Biochemist: The target is a bacterial stress-response A/B barrel domain-containing protein.

Target sequence: MFQILGAGMLVAATLLPAQAQQTTAAAERRFLHHVFFTLKRPGNAEDRAKLIAALQKLAATPTIRSYQIGQHAGTTRDVVQRGYDLSWTVAFDSPADQEAYQDHPIHLDFVRDNAALWSKVVVYDTVPAG

Starting antibody Fv: VH: QVQLQQSGAELVRPGTSVKISCKASGYDFKLRAMGWVKQRPGHGLEWIGDIWSGDDLINYNEKFKGKATLTADTSSSTAYMQLSSLTSEDSAVYFCATRYWGNSYWGQGTTLTVSS VL: DIQMTQSSSSFSVSLGDRTTITCKASEDVLDLLAWFQQKPGNAPRLLISGASTLQTGVPSRFSGSGSGKDYTLSITSLQTEDVATYYCQQLLYKYRTFGGGTKLEIK

Computed backbone of the complex, before any changes:
């Protein structure tokens, strides 16, 4: 999952990849921002494609350490939330870095340009349980 | 704790330039915008622009393009605003401000008086 | 640029009264709206962020509401320390526009 994205080569490089080094440094303070979008027009392929493209641009925000643009996995047990179309799961080094992301022009442009696509957004923000 | 300390009051002649500083502490300067706000007596607050020093991203209110130039020195955590071709319309209090952890932090203000 | 309009430039209100201050945006600001209090000689103080989120240390007699283009700051049981000028600010668009301000006076 997110550690997998930073996984690989913590030991292998004197020139550690920024991704791997950041993953190690942030492990104790990692903040996960889980966003679930429900489209206004469920099943609309054009709107879905537009939101995916917009999220790919949003991923350029400097404080983001890793991300996944996801969809419902198709699982059906009663405890599985099925009321969304796309997910946006993002890792930051700290809560302060997530707040900086919220105020960043890239994120503000994302919201301004795309908010008409969704009818609902649900957010779960988490830190390690310790 | 977040603190913004601005340079002192300026009394200047028309046609000159001035550079106001804003030294920040208590947060990671590169990860936050430093905004600048003008307040003339009786005119309320006007947003001038902001600078994201970590991104080299600078945004200006169109009214202030050509008037204000925003810069920053990340090594000293100091933002600067230069105002050029000064007129009496530039006489105001100027604030620097940033957002951090759900709150807004402001410098004490720098009074600029432009007079002959 | 997006325009932020506070239709009343000043009110005279009595201590203990309820009052409301309005702010209208020329475009939908998606609840990315802040309210500030400013007393003479001081920098502005953030009261409300996200249209309705009360900042730590701000008395509960302050509240924010609204959506889309229309936003309201409410003050219940007005106190003497609430005499100030109040500004809205939109935070969605890059230019971070303020409203013109509304001054509260005690009669």
């Amino acid at each position: 999952m997110f550690q997998i994205l930073g996984a690989g080569m913590l030991v292998a490089a004197t020139l550690l990849p920024a991704q791997a080094q950041q993953t190690t440094a942030a492990a104790e303070r990692r903040f996960l921002h889980h966003v679930f979008f429900t489209l206004k027009r469920p099943g609309n392929a054009e709107d879905r494609a537009k939101l995916i493209a917009a999220l790919q641009k949003l991923a350029a925000t400097p404080t983001i350490r890793s991300y996944q643009i996801g969809q419902h996995a198709g699982t059906t047990r009663d405890v599985v939330q099925r009321g969304y179309d796309l997910s946006w799961t993002v890792a930051f080094d700290s809560p302060a870095d997530q707040e900086a992301y919220q105020d960043h022009p890239i994120h503000l442009d994302f919201v301004r340009d795309n908010a008409a696509l969704w009818s609902k957004v649900v957010v779960y923000d988490t830190v390690p349980a310790g | 704790q977040v603190q913004l300390q601005q340079s002192g009051a300026e009394l200047v002649r028309p046609g000159t330039s001035v550079k106001i500083s804003c030294k920040a502490s208590g947060y990671d300067f590169k990860l936050r915008a430093m905004g600048w706000v003008k307040q003339r007596p009786g005119h309320g607050l006007e947003w001038i622009g902001d600078i994201w020093s970590g991104d080299d991203l600078i945004n200006y209110n169109e009214k202030f393009k050509g008037k204000a130039t925003l810069t920053a020195d990340t090594s000293s955590s100091t933002a600067y605003m230069q105002l050029s071709s000064l007129t009496s319309e530039d006489s105001a209090v100027y604030f620097c401000a940033t957002r951090y952890w759900g709150n807004s932090y402001w410098g004490q203000g720098t009074t600029l008086t432009v007079s002959s | 640029d997006i325009q932020m309009t506070q239709s009343s430039s000043s009110f005279s209100v009595s201590l203990g009264d309820r009052t409301t201050i309005t702010c209208k945006a020329s475009e939908d600001v998606l609840d990315l709206l802040a309210w500030f209090q400013q007393k003479p000689g001081n920098a502005p103080r953030l009261l409300i962020s996200g249209a309705s989120t009360l900042q730590t240390g701000v008395p509960s007699r302050f509240s924010g509401s609204g959506s889309g283009k229309d936003y309201t700051l409410s003050i219940t049981s007005l106190q003497t320390e609430d005499v100030a000028t109040y500004y809205c600010q939109q935070l969605l668009y890059k230019y971070r526009t303020f409203g013109g301000g509304t001054k509260l006076e005690i009669k």

Structural biologist: All structures here are modeled, so every effect on binding is a prediction rather than a measurement.

Biochemist: Numbering sequentially along each chain, with H: for heavy, L: for light and no prefix for the target, what does L:L32Y do?

Structural biologist: L:Leu32, in CDR-L1, only grazes the target's Leu108. The mutation is predicted to improve binding, and this candidate becomes the working design. Tyrosine rests against both Leu108 and Val111, probably because its larger ring reaches hydrophobic helix surface that leucine leaves uncovered.

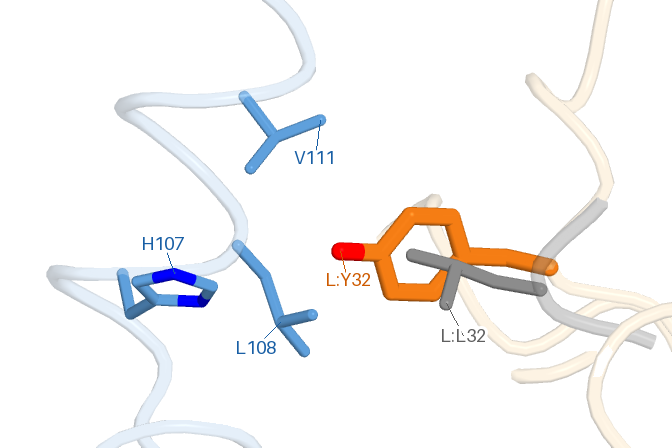
L:L32Y near His107, Leu108 and Val111, with the old side chain gray, the new one orange and target residues blue. These views use one predicted model apiece and draw its polar contacts as dashes; some don't hold up in repeat predictions, and the text doesn't count them.

Biochemist: What about H:L31I with L:Y32F?

Structural biologist: H:Leu31, in CDR-H1, lies against Ala96, and L:Tyr32 covers Leu108 and Val111. The prediction is essentially unchanged, so neither mutation is kept. Both replacements hold the same contacts, while H:Arg32 shifts its packing from Glu99 to Asp103. The tyrosine hydroxyl seems dispensable, though opposing effects could cancel.

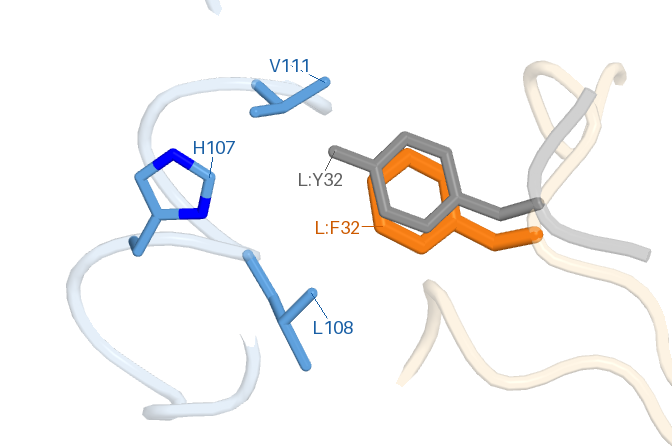
L:Y32F beside the target's His107, Leu108 and Val111.

Biochemist: And H:D55N together with L:Y93D?

Structural biologist: H:Asp55, in CDR-H2, hydrogen-bonds to His104, and L:Tyr93, in CDR-L3, leans on Arg112. This candidate comes out far behind in the prediction and is dropped. It has no reliably modeled binding position, so contacts cannot explain the result or assign it to either mutation.

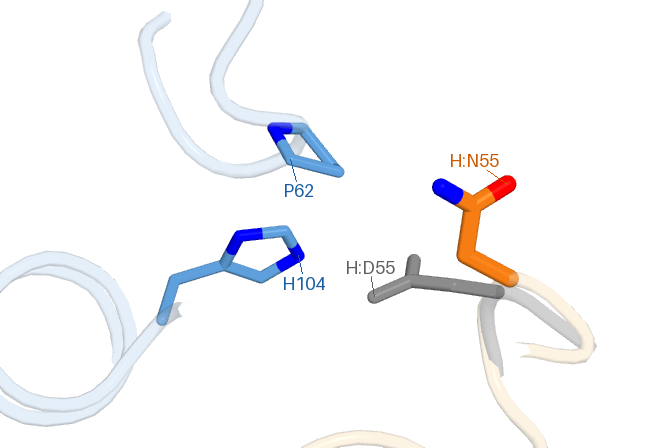
H:D55N near Pro62 and His104, with the variant overlaid on the earlier design's pose.

Biochemist: How does L:L92I fare?

Structural biologist: L:Leu92, in CDR-L3, sits against Val111 and Arg112. The swap is computed to be neutral, and leucine stays. Isoleucine adds contact with Leu108 and a backbone hydrogen bond to Arg112, and H:Trp101 meets Ala96, but extra contacts need not bring a predicted gain.

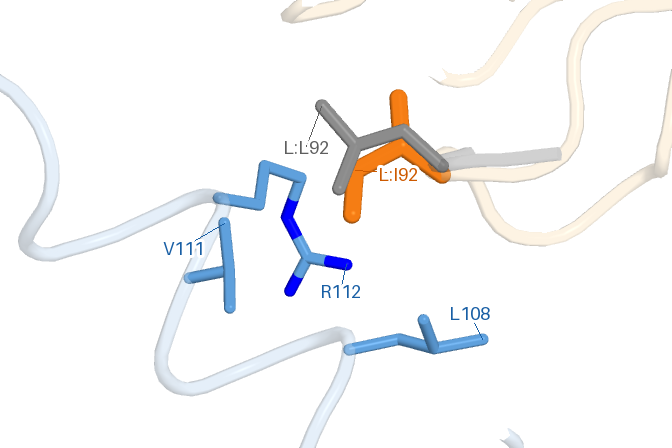
L:L92I among the target's Leu108, Val111 and Arg112.

Biochemist: Suppose H:L31I is paired with H:G54K.

Structural biologist: H:Leu31 touches Ala96, while H:Gly54, in CDR-H2, has no consistent partner. The pair comes out ahead in the prediction, and both join the working design. H:Ile31 now contacts Thr63, Ala96, Asp97 and Ala100, and H:Lys54 lies along Pro62 and Thr63. H:Arg32 gains packing on Asp103, although H:Arg99 loses its salt bridge there and L:Leu30 leaves Ala115. Broader coverage of the Pro62 loop and nearby helix plausibly helps, but neither mutation is tested alone.

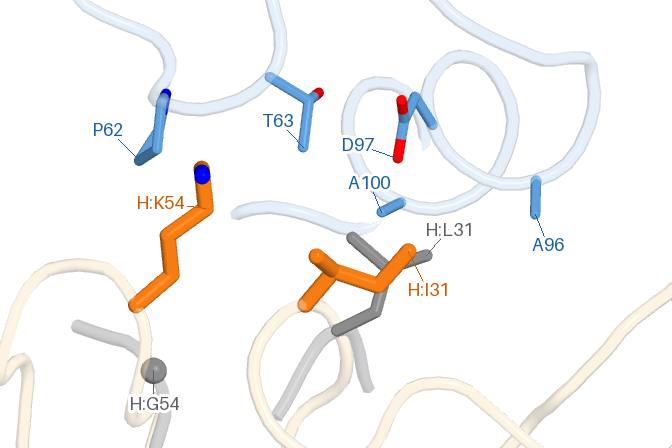
H:L31I and H:G54K with Pro62, Thr63, Ala96, Asp97 and Ala100.

Biochemist: What happens with H:Y100V and L:R96K?

Structural biologist: H:Tyr100, in CDR-H3, just brushes Ala96 and Glu99, and L:Arg96, in CDR-L3, brushes Asp103 and Leu108. Together the mutations are computed to be favorable, and both carry forward. Valine keeps only a faint contact with Glu99, and lysine one with Leu108. These contacts do not explain the gain; smaller side chains might let the loops settle more easily.

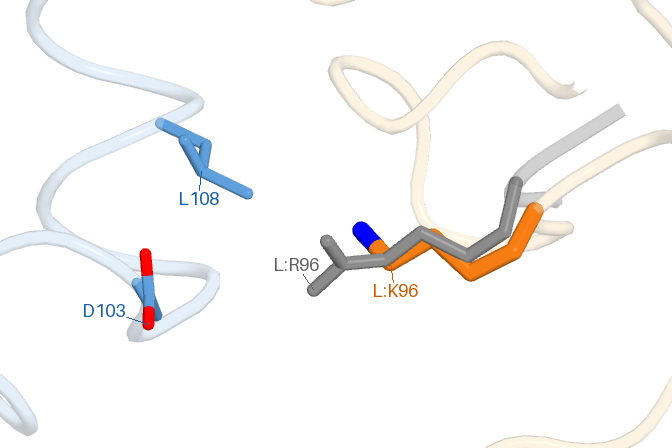
L:R96K near the target's Asp103 and Leu108.

Biochemist: What does H:D55Y do on its own?

Structural biologist: H:Asp55 now touches Pro62 as well as hydrogen-bonding to His104. Tyrosine is predicted to impair binding severely, so aspartate stays. The ring lies against Pro62 and Thr63, but the hydrogen bond is gone, and H:Ile31 loses Thr63 and Ala100. The bulky ring probably disturbs its neighbors while giving up a useful polar contact. New light-chain contacts with Val111 and Ala115 do not compensate.

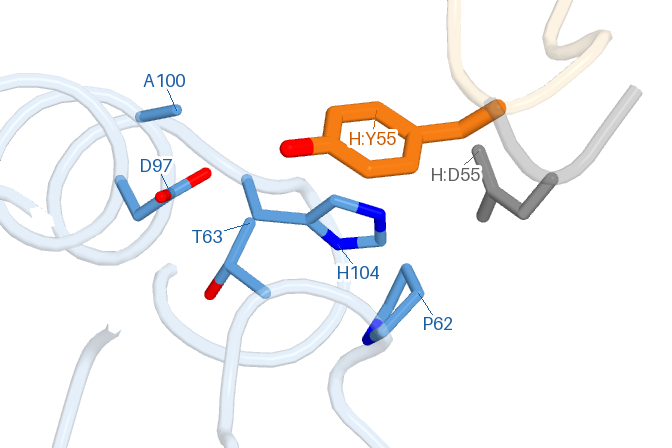
H:D55Y with Pro62, Thr63, Asp97, Ala100 and His104.

Biochemist: How about two aromatics, H:R32F and H:L57Y?

Structural biologist: H:Arg32, in CDR-H1, forms salt bridges with Glu99 and Asp103, hydrogen-bonds to the Glu99 backbone and also touches Ala100. H:Leu57, in CDR-H2, rests on Pro105. The candidate falls behind in the prediction and is set aside. Tyrosine still meets Pro105, and phenylalanine contacts Ala96, Glu99 and Ala100, but it can form neither the salt bridges nor that hydrogen bond. Losing them is the likelier cause, though the mutations are not separated.

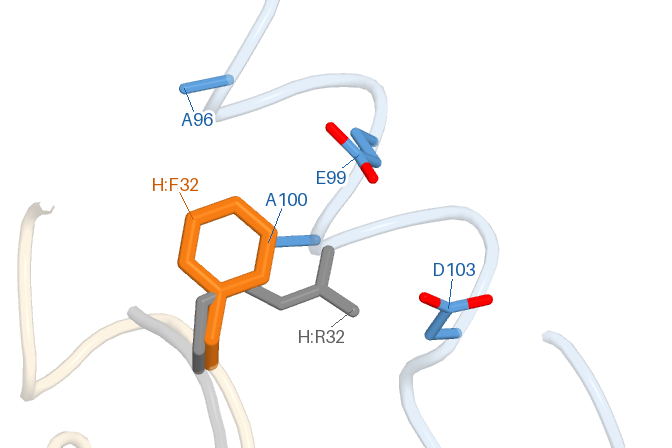
H:R32F beside Ala96, Glu99, Ala100 and Asp103.

Biochemist: And H:K54T with L:Y32R?

Structural biologist: H:Lys54 spans Pro62 and Thr63, and L:Tyr32 at this stage sits on Leu108. The combination is computed to be unfavorable and is not adopted. The shorter threonine reaches only Pro62. Arginine retains Leu108 but puts a charge beside hydrophobic surface. Either could account for the decline.

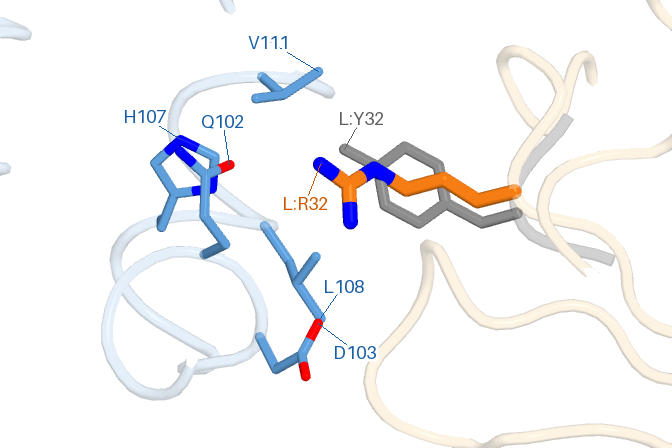
L:Y32R near Gln102, Asp103, His107, Leu108 and Val111.

Biochemist: What comes of L:Y93S?

Structural biologist: L:Tyr93 lies against Arg112. With serine the prediction holds level, and the working design keeps tyrosine. Serine hardly reaches Arg112 and L:Leu92 loses Leu108, but L:Ile2 now contacts Arg112 and L:Glu27 forms a salt bridge with it. These substitute partners may offset the missing ring.

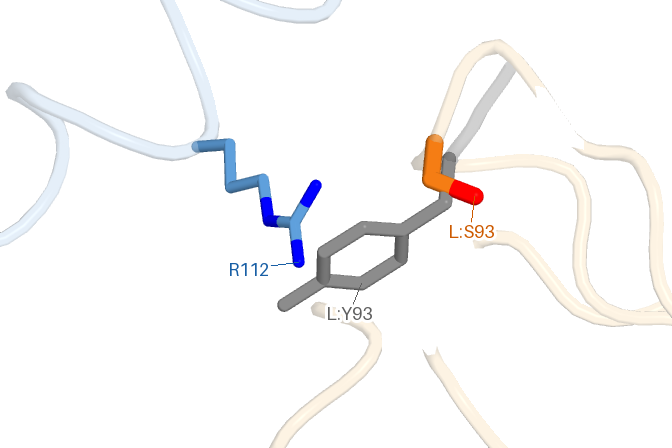
L:Y93S beside the target's Arg112.

Biochemist: What about H:D55S?

Structural biologist: The aspartate contacts Pro62 and hydrogen-bonds to His104. Serine is predicted to impair binding, so it is left out. It preserves the hydrogen bond but loses Pro62, suggesting that the bond alone is insufficient. Aspartate's shape or charge may matter too, consistent with the tyrosine and asparagine candidates, although the latter carries a second mutation.

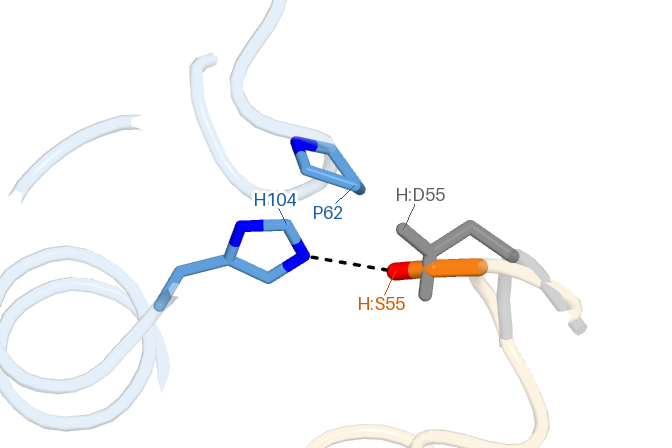
H:D55S near Pro62 and His104, with the old binder overlaid on the new pose.

Biochemist: How do H:R32H and L:Y93Q do together?

Structural biologist: H:Arg32 bridges Glu99 and Asp103, and L:Tyr93 leans on Arg112. This candidate comes out behind in the prediction, and the working design stands. Histidine only skims Ala96, Glu99 and Ala100, and glutamine only skims Arg112. H:Arg99 regains its salt bridge with Asp103, while L:Leu92 loses Leu108. Since L:Tyr93 tolerates serine, I suspect mainly the lost arginine: histidine is shorter and mostly uncharged.

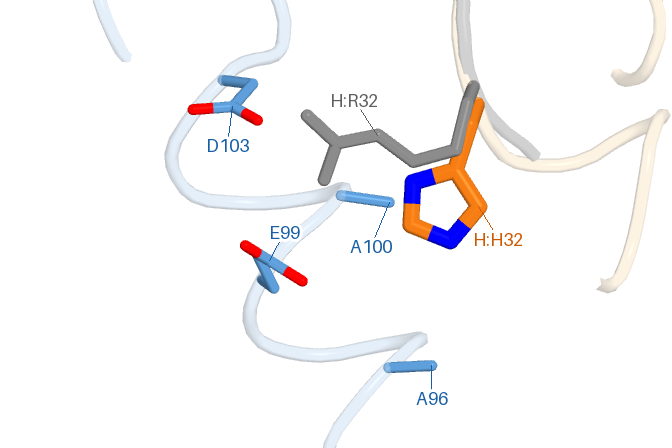
H:R32H with Ala96, Glu99, Ala100 and Asp103.

Biochemist: And H:W101K combined with L:Y93S?

Structural biologist: H:Trp101, in CDR-H3, hydrogen-bonds to Glu99 through its own backbone, and L:Tyr93 contacts Arg112. Predicted binding stays about the same, so neither is taken up. Lysine keeps the backbone bond, and the light chain rearranges as it does with L:Y93S alone. The tryptophan ring therefore appears to contribute little here.

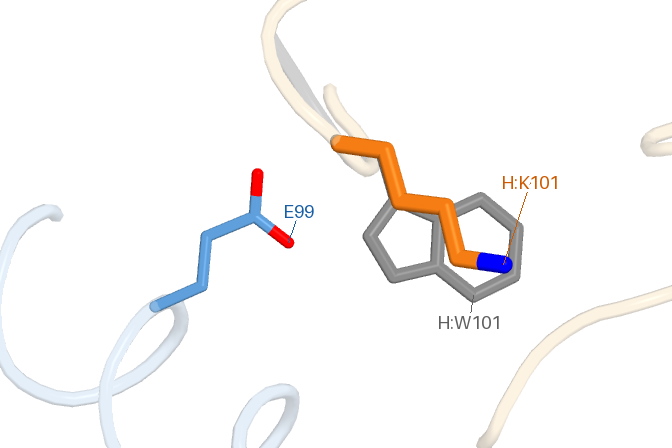
H:W101K beside the target's Glu99.

Biochemist: What does H:R99K change?

Structural biologist: H:Arg99, in CDR-H3, makes only marginal contact with Asp103. The mutation is computed to make no real difference, and arginine remains. Lysine forms a salt bridge with Asp103, which perhaps adds little because H:Arg32 already pairs with that carboxylate.

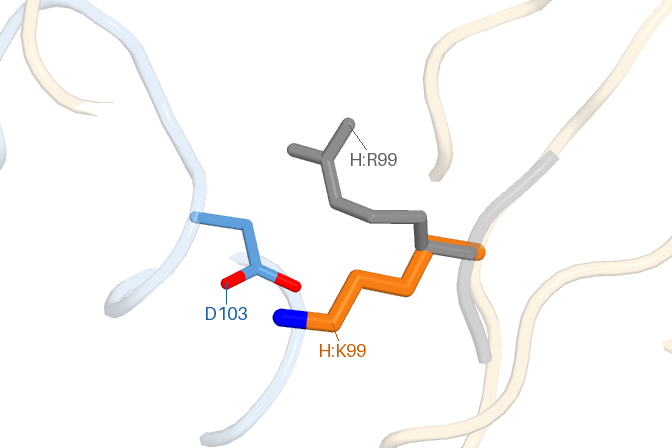
H:R99K next to the target's Asp103.

Biochemist: Which design is best overall?

Structural biologist: The one carrying H:L31I, H:G54K, H:Y100V, L:L32Y and L:R96K. It comes out far ahead of the start in the prediction, with a confidently modeled interface.

Its sequence is: VH: QVQLQQSGAELVRPGTSVKISCKASGYDFKIRAMGWVKQRPGHGLEWIGDIWSKDDLINYNEKFKGKATLTADTSSSTAYMQLSSLTSEDSAVYFCATRVWGNSYWGQGTTLTVSS VL: DIQMTQSSSSFSVSLGDRTTITCKASEDVLDYLAWFQQKPGNAPRLLISGASTLQTGVPSRFSGSGSGKDYTLSITSLQTEDVATYYCQQLLYKYKTFGGGTKLEIK

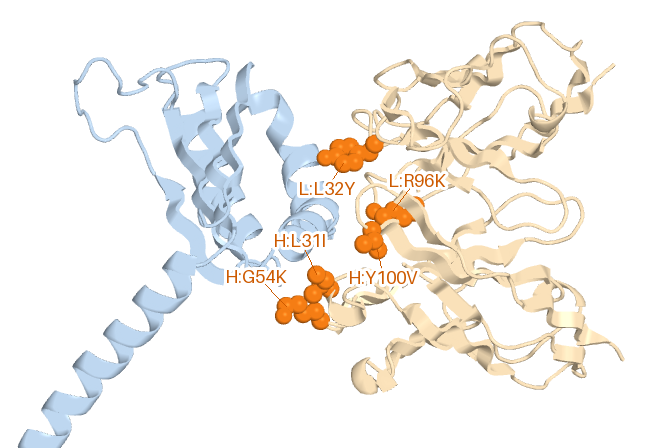
The whole final complex, with the target pale blue, the binder pale orange and side chains that differ from the start as orange spheres.

Biochemist: So what does this target want from a binder?

Structural biologist: The predictions favor a long, positive side chain at H:32 to engage Glu99 and Asp103, and aspartate at H:55 against Pro62 and His104. They favor an aromatic ring at L:32 over Leu108, with L:Leu30 and L:Leu92 nearby on the same helix. H:Ile31 with H:Lys54 covers the Pro62 loop and the surface around Ala96, and H:Val100 with L:Lys96 also helps, each supported only as a pair.

H:Trp52 and H:Leu57 cover Pro105, though their separate contributions are untested, and the backbones of H:Trp101 and H:Gly102 hydrogen-bond to Glu99. There appears to be latitude at H:99, H:101, L:92 and L:93. The predictions argue against replacing H:Asp55, especially with a bulky ring, and, less directly, against removing the charge at H:32 or combining a shorter H:54 with a charged L:32.